The target is the energy transducer TonB from Erythrobacter sp. EC-HK427.

Target sequence: MASPLDTQSLATRIIGSYPSQAMRAGQEGTVGVQVTISTTGSVTRCVVTSSSGYPILDAAACDVMERHAVFAPARNRAGDPVEGLFSTSVTYALD

Starting nanobody, numbered sequentially rather than by an antibody scheme: EVQLVESGGGLVQPGGSLRLSCAASGYTLSNYAMGWYRQAPGKGREFVAAISNSGTSIYADSVKGRFTISRDNSKNTVYLQMNSLRAEDTAVYYCAALSRTPSSKLYWGQGTQVTVSS

The two are predicted to dock like this:
Amino acid sequence: MASPLDTQSLATRIIGSYPSQAMRAGQEGTVGVQVTISTTGSVTRCVVTSSSGYPILDAAACDVMERHAVFAPARNRAGDPVEGLFSTSVTYALD
Amino acid sequence: EVQLVESGGGLVQPGGSLRLSCAASGYTLSNYAMGWYRQAPGKGREFVAAISNSGTSIYADSVKGRFTISRDNSKNTVYLQMNSLRAEDTAVYYCAALSRTPSSKLYWGQGTQVTVSS
């Protein structure tokens, strides 16, 4: 229902979101997240649905979604914007 | 799988300029956001710049005004123009690509050395 807008702008922010502390420590993994999208298309909540095994990576994925992701809001049958959910994942890997 | 190869590194005096290139093989970069990171000896990799496939760019504060990221999709290549280089810019520079599938994944090049020394 809710669909991402400006996905390329978000992608630049995801590139920049790999925490340098995690990189120094060789920490890698995939973070599954689910976001709640308001009637205006902004992210109001992010939940880690699948941990990477490293809290710093989990936090980075939700932080980038909360700060930078923009959506077209979900709509009911009458076309009115409603709150919606969106699920995705971010893989942090060094090679 | 994306394969990325950096070039254009070298030795340069403070205040000098270099242009780094990142070419891809195996995949067309038009669907990827691209970026540059750098890693100084004994330090972690740090973000430098990123550019969307539409040309929107962001920069780390430490390089704003001195570095320009650009892309030429017809040549399947991303560039980093580095001006007013300083000793602290000395690092291995890595090209990065982000897939656009529902799940985001970073891919890295092998790196190119930039050394700024008086």

Every structure and effect described here is a computed prediction, and none rests on a binding measurement.

The first mutant changes L to F at position 106 in the binder's CDR3, where the leucine packs against target I15 and Y18. Predicted binding is stronger, and this becomes the baseline. The phenylalanine keeps those contacts, adds target I14 and Y92, and forms a backbone hydrogen bond with target T91, although binder S104 loses touch with I14. The larger ring probably fills the hydrophobic space between the target's helix and strand more completely.

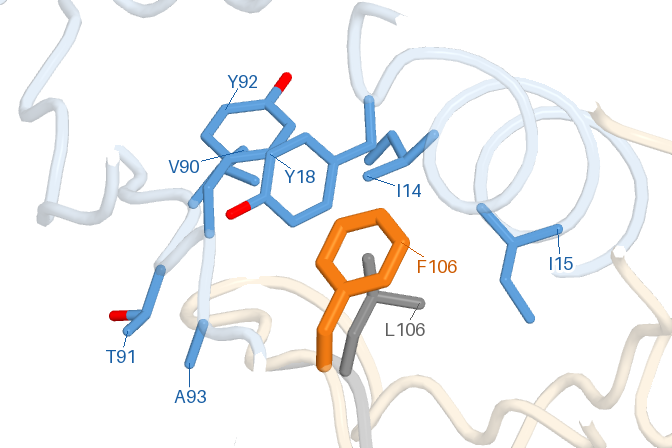
L to F at position 106 beside target I14, I15, Y18 and Y92, with the old side chain gray, the new one orange and target residues blue. Dashes in these pictures mark polar contacts in a single prediction; some don't hold up in repeat predictions, and the text doesn't count them.

Next door, K to L at position 105 replaces a lysine that rests against target T91. The mutation is predicted to be very harmful, and the baseline stays. No reliable bound arrangement emerges, so the cause is uncertain; this spot may need a flexible or charged side chain.

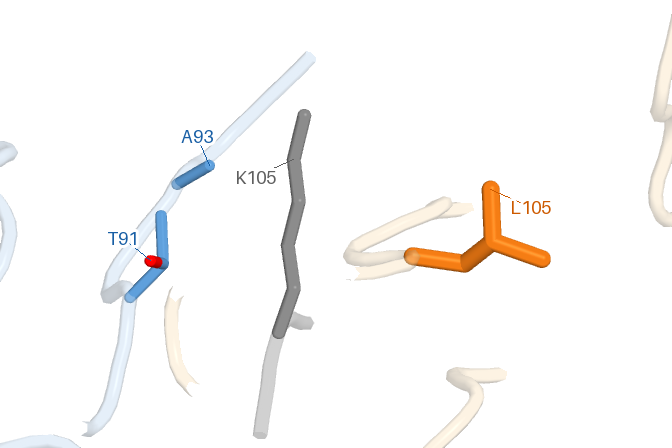
K to L at position 105, overlaid on the baseline pose near target T91 and A93.

In CDR2, S to P at position 52 alters a residue lying against target Q8. Predicted binding is essentially unchanged, and the mutation is not kept. Proline makes the same contact, which suggests that the serine hydroxyl is dispensable.

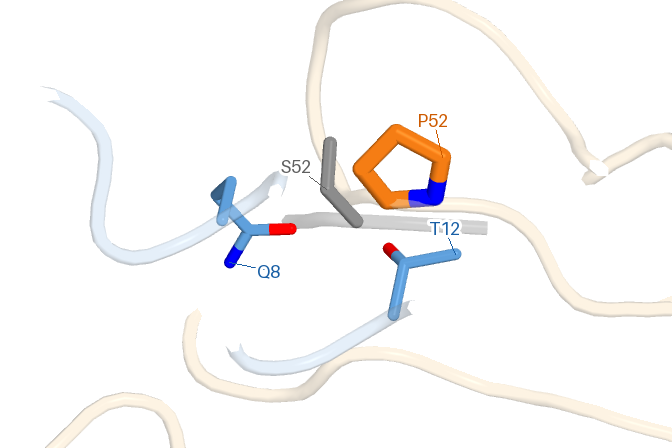
S to P at position 52, with target Q8 and T12.

At the base of CDR3, A to P at position 96 replaces an alanine touching target I15. Predicted binding is much weaker, so alanine stays. The mutant cannot be placed on the target with confidence. Proline lacks a backbone NH and may distort the strand that launches the loop.

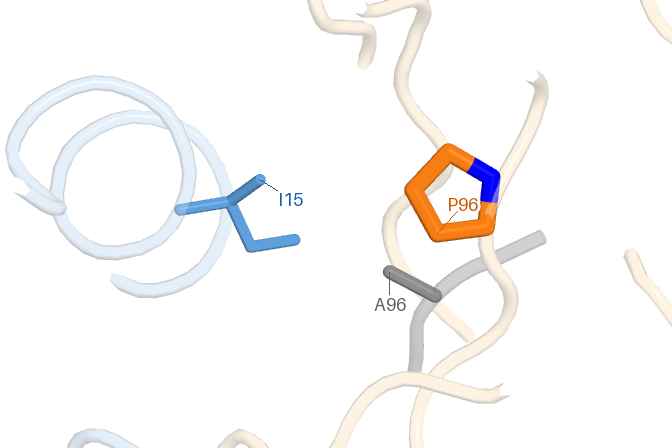
A to P at position 96, next to target I15.

S to R at position 54 puts a long, charged side chain where a CDR2 serine only grazes target Q8. It is predicted to be harmless, but brings no gain and is dropped. The arginine finds no lasting partner and probably points into solvent.

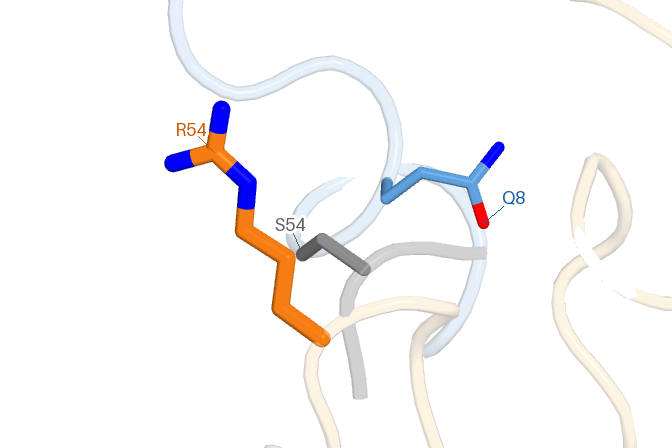
S to R at position 54, near target Q8.

One mutant combines S to D at position 52, beside target Q8, with F to Y at position 106, whose ring contacts target I14, I15, Y18 and Y92. Together they are predicted to be very harmful, and neither is retained. No dependable complex is modelled. A new charge against the helix or a hydroxyl in a hydrophobic site could be responsible, but the two cannot be separated.

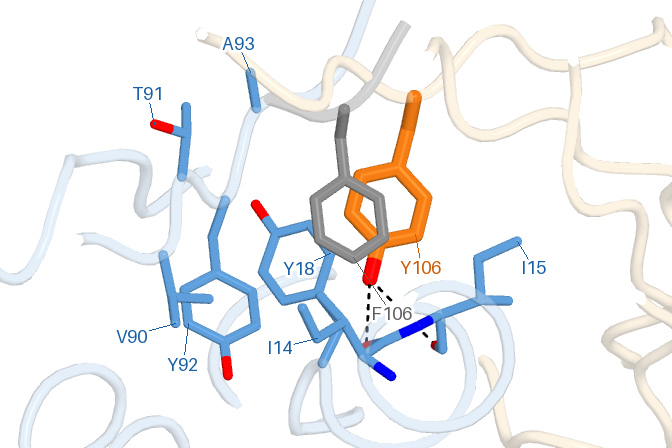
F to Y at position 106, one of the paired mutations, among target I14, I15, Y18 and Y92.

Another pairs A to R at position 50 with S to K at position 104. The CDR2 alanine sits against target T12, while the CDR3 serine's backbone bonds to that of target S89 and T91. Predicted binding is far weaker, leaving the baseline as it is. There is no trustworthy pose to inspect. Both mutations put a long, positive side chain in place of a small one, so crowding at either site is plausible.

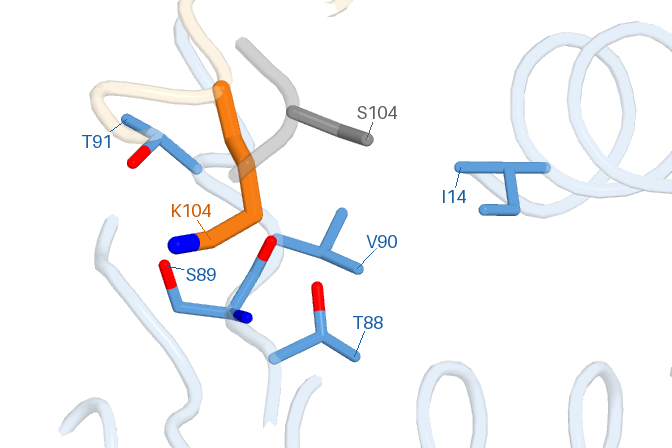
S to K at position 104, overlaid on the baseline pose by target I14, S89, V90 and T91.

F to I at position 106 swaps the ring that contacts target I14, I15, Y18 and Y92 for a branched aliphatic group. This is predicted to be very harmful, and phenylalanine remains. Isoleucine only skims the site and loses the backbone bond to target T91. Since the original leucine does pack here, shape seems to matter as well as hydrophobicity.

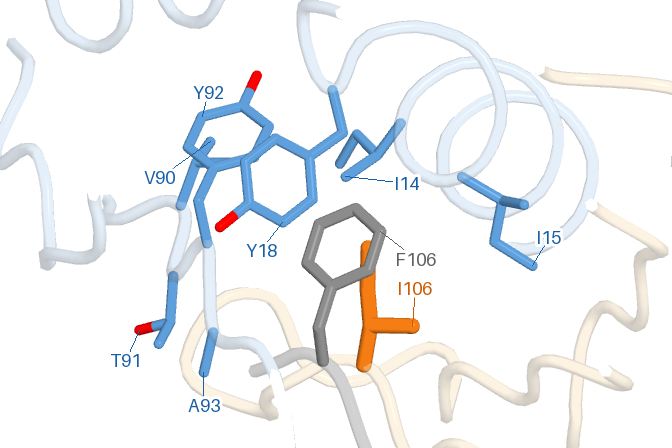
F to I at position 106, with target I14, I15, Y18, T91 and Y92.

S to H at position 103 changes a CDR3 residue that hydrogen-bonds to target S89. The mutation is predicted to be helpful and joins the baseline. Histidine bonds to the same partner, so the contacts do not account for the gain.

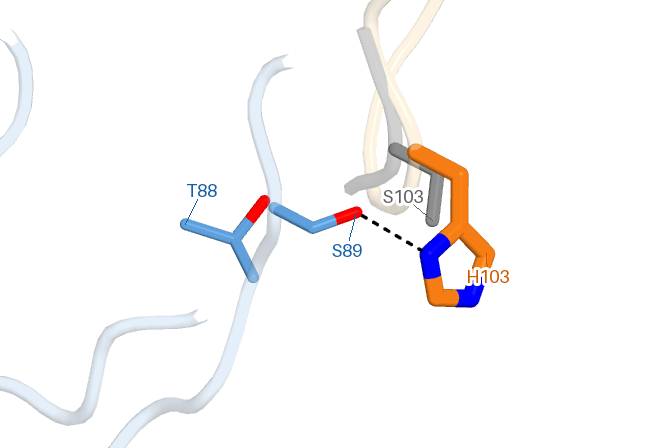
S to H at position 103, alongside target T88 and S89.

Also in CDR3, R to F at position 100 replaces an arginine that scarcely reaches target Q8. Predicted binding is much stronger, and the mutant becomes the baseline. The ring settles among target P4, T7, L10, I14 and F86, a largely nonpolar pocket that plausibly suits it better than a charge. In CDR1, the backbones of binder N31 and A33 gain hydrogen bonds to target Q8, and A33 takes over from binder A50 in packing against target T12.

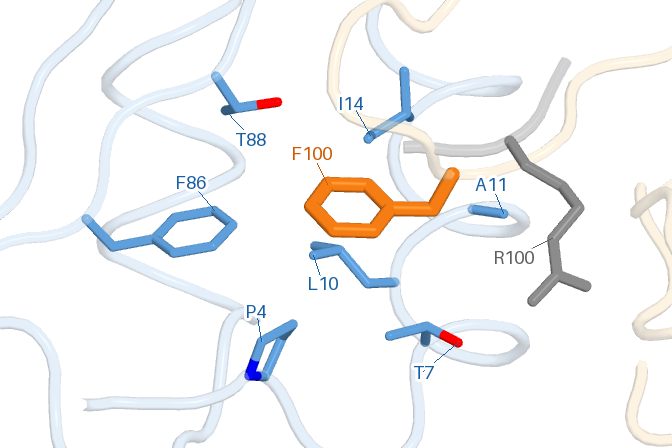
R to F at position 100, with target P4, T7, L10, I14 and F86.

M to A at position 34 shortens a CDR1 residue in marginal contact with target I15. Predicted binding is weaker, so methionine is kept. The contact remains marginal and offers no explanation. This side chain usually points into a nanobody's core, so its loss may loosen support for the loops.

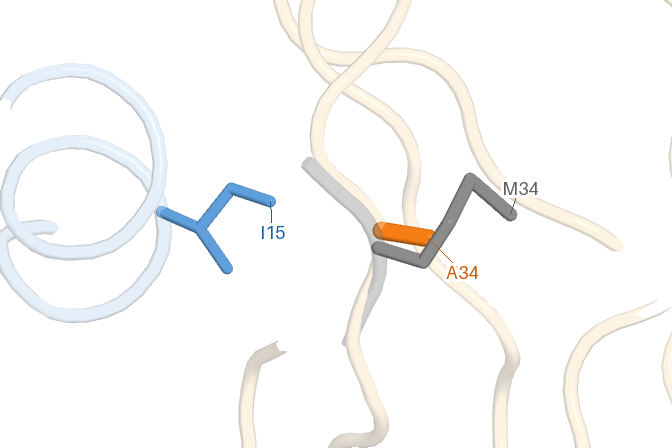
M to A at position 34, near target I15.

F to K at position 100 exchanges the ring held by target P4, T7, L10, I14 and F86 for a flexible cation. The change is predicted to be very harmful and is discarded. Lysine makes no persistent target contact, and CDR1 loses its bonds to target Q8. As with arginine, the pocket appears to offer a positive charge little.

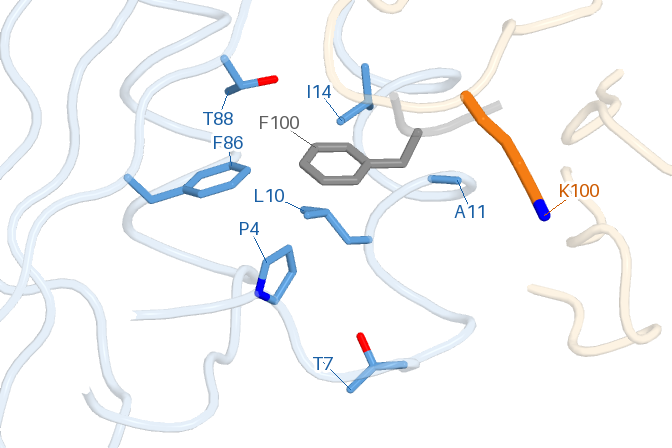
F to K at position 100, by target P4, T7, L10, I14 and F86.

P to S at position 102 alters a CDR3 residue whose backbone bonds to target T88 and S89. It is predicted to be harmless, with no advantage, and proline stays. Serine preserves these bonds, so the main chain seems to do the work.

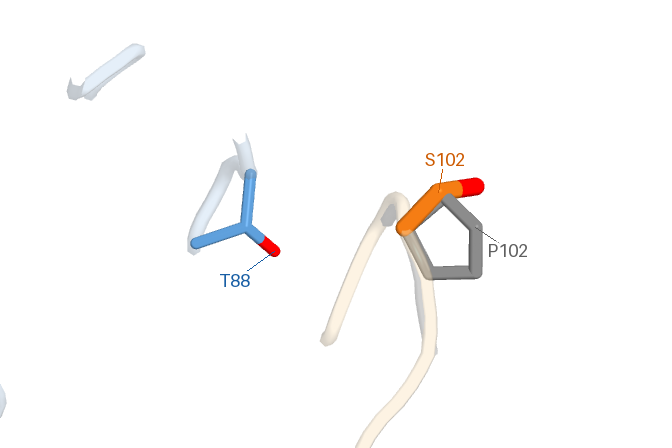
P to S at position 102, beside target T88.

T to G at position 101 removes the side chain of a residue whose backbone bonds to target T88. Predicted binding is about the same, and the baseline keeps threonine. Glycine retains the bond, again suggesting that the side chain contributes little.

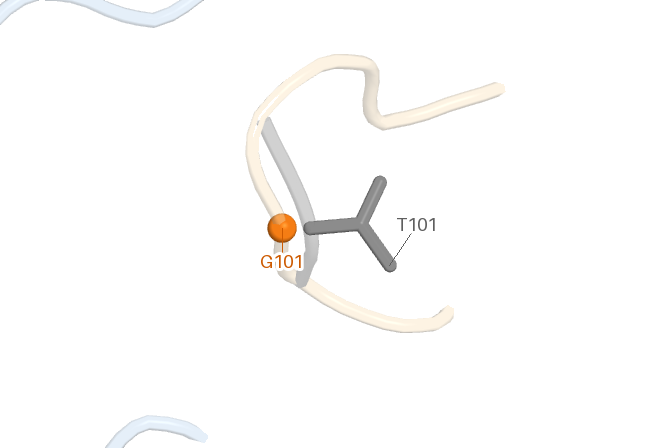
T to G at position 101, with no target residue close enough to be drawn.

F to V at position 100 puts a smaller hydrophobic group in place of the ring that reaches target P4, T7, L10, I14 and F86. Predicted binding is weaker, and the mutation is set aside. Valine merely brushes target T7, Q8 and A11, and the CDR1 bonds to Q8 disappear. It is probably too short to fill the pocket.

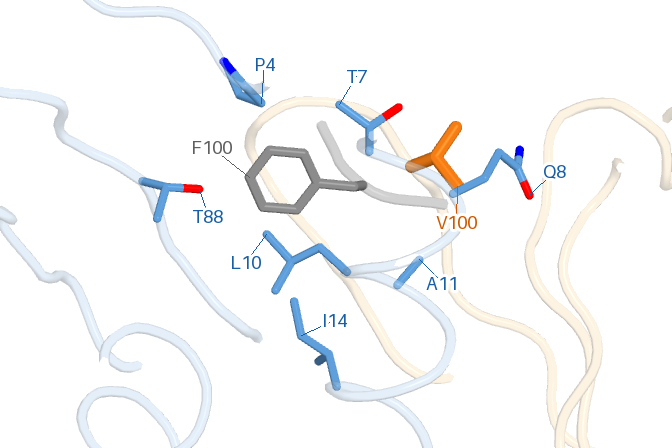
F to V at position 100, with target T7, Q8, L10, A11 and I14.

F to Y at position 100 adds a hydroxyl to the same ring in the same pocket. This is predicted to be very harmful, so phenylalanine stays. Tyrosine still packs against target P4, T7, L10 and I14, and adds A11, but loses F86. The CDR1 bonds to target Q8 also go, as does the packing of binder Y37 on target I15. Burying the hydroxyl may be costly and may shift the binder.

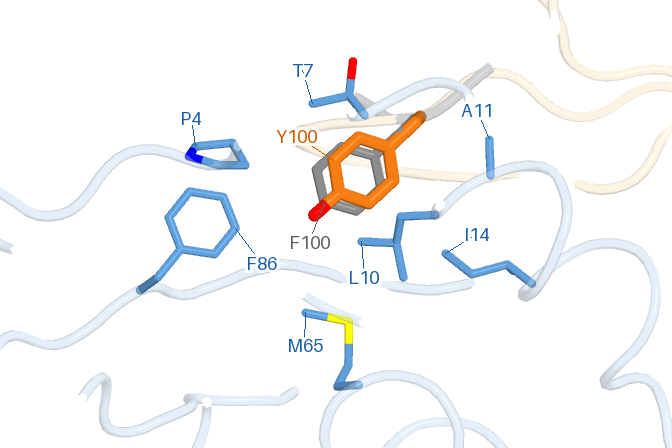
F to Y at position 100, among target P4, T7, L10, I14, M65 and F86.

S to V at position 104 enlarges the serine whose backbone pairs with target S89 and T91. Predicted binding is much weaker, and serine is retained. Valine keeps that pairing and adds packing against target I14 and V90, but binder T101 and P102 lose their bonds to target T88, and P102 its backbone pairing with S89. The added bulk probably levers this stretch of CDR3 off the strand.

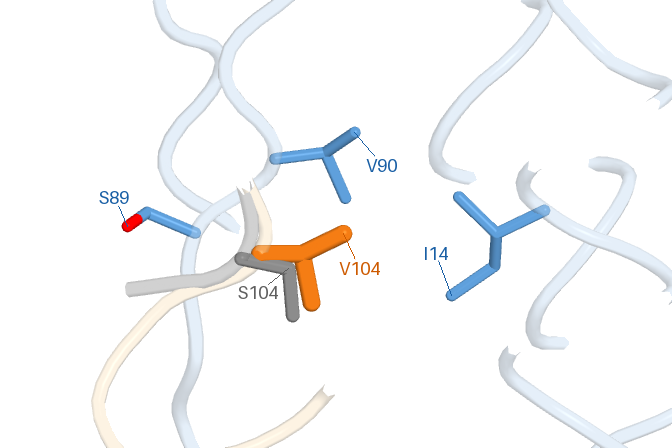
S to V at position 104, with target I14, S89 and V90.

In CDR2, S to T at position 52 comes with T to S at position 56. The serine packs against target Q8 and bonds through its backbone to target T12, while the threonine has no consistent target contact. The pair is predicted to be helpful and enters the baseline. Binder T52 keeps the Q8 contact without the T12 bond, and S56 stays clear. Nearby, binder F47 gains contact with target I15 and binder A50 shifts from I15 to T12, while a few other contacts lapse. These exchanges do not clearly explain the gain, and neither mutation can be credited alone.

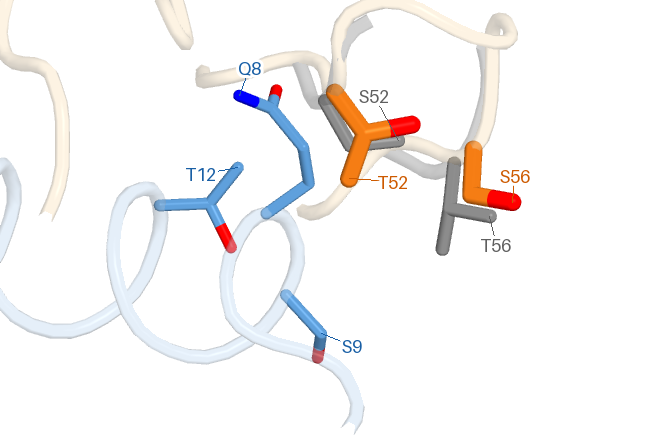
S to T at position 52 and T to S at position 56, with target Q8, S9 and T12.

This mutant is the best design overall, with much stronger predicted binding than the start and a confidently modelled interface. It carries T52, S56, F100, H103 and F106.

Final sequence: EVQLVESGGGLVQPGGSLRLSCAASGYTLSNYAMGWYRQAPGKGREFVAAITNSGSSIYADSVKGRFTISRDNSKNTVYLQMNSLRAEDTAVYYCAALSFTPHSKFYWGQGTQVTVSS

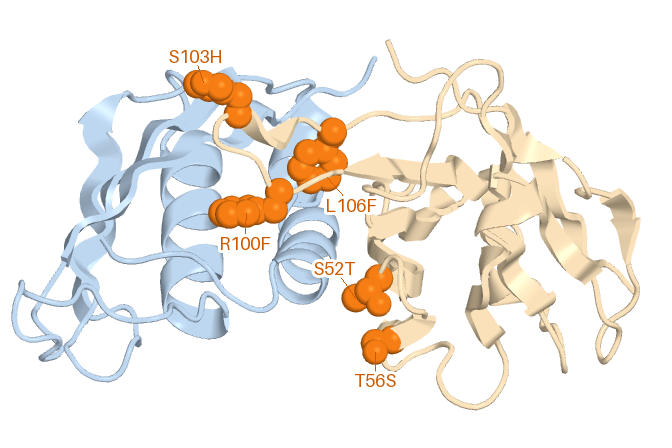
The whole final complex, with the target pale blue, the binder pale orange and side chains that differ from the start as orange spheres.

The predictions favor a binder that anchors a phenylalanine in each of two hydrophobic sites. Binder F100 fills the pocket lined by target P4, T7, L10, I14, M65, F86 and T88, where valine, tyrosine and positive charges all do worse. Binder F106 lies against target I14, I15, Y18 and Y92, where leucine is less favorable and isoleucine poor.

Between these anchors, the predictions favor a CDR3 backbone that hydrogen-bonds along target T88 to T91. Positions 101 and 102 tolerate smaller residues, while histidine is preferred at 103, a small serine at 104 and lysine at 105. Binder A33, Y37, R45, F47, I58, L98 and W108 cover the target's helical face from A11 to M23 in the model, though none was varied. Position 52 accepts compact, uncharged residues beside target Q8.

The changes to avoid, on these predictions, are proline at 96, a shortened M34, leucine at 105 and extra bulk at 104, where added packing comes at the expense of the loop's hydrogen bonds.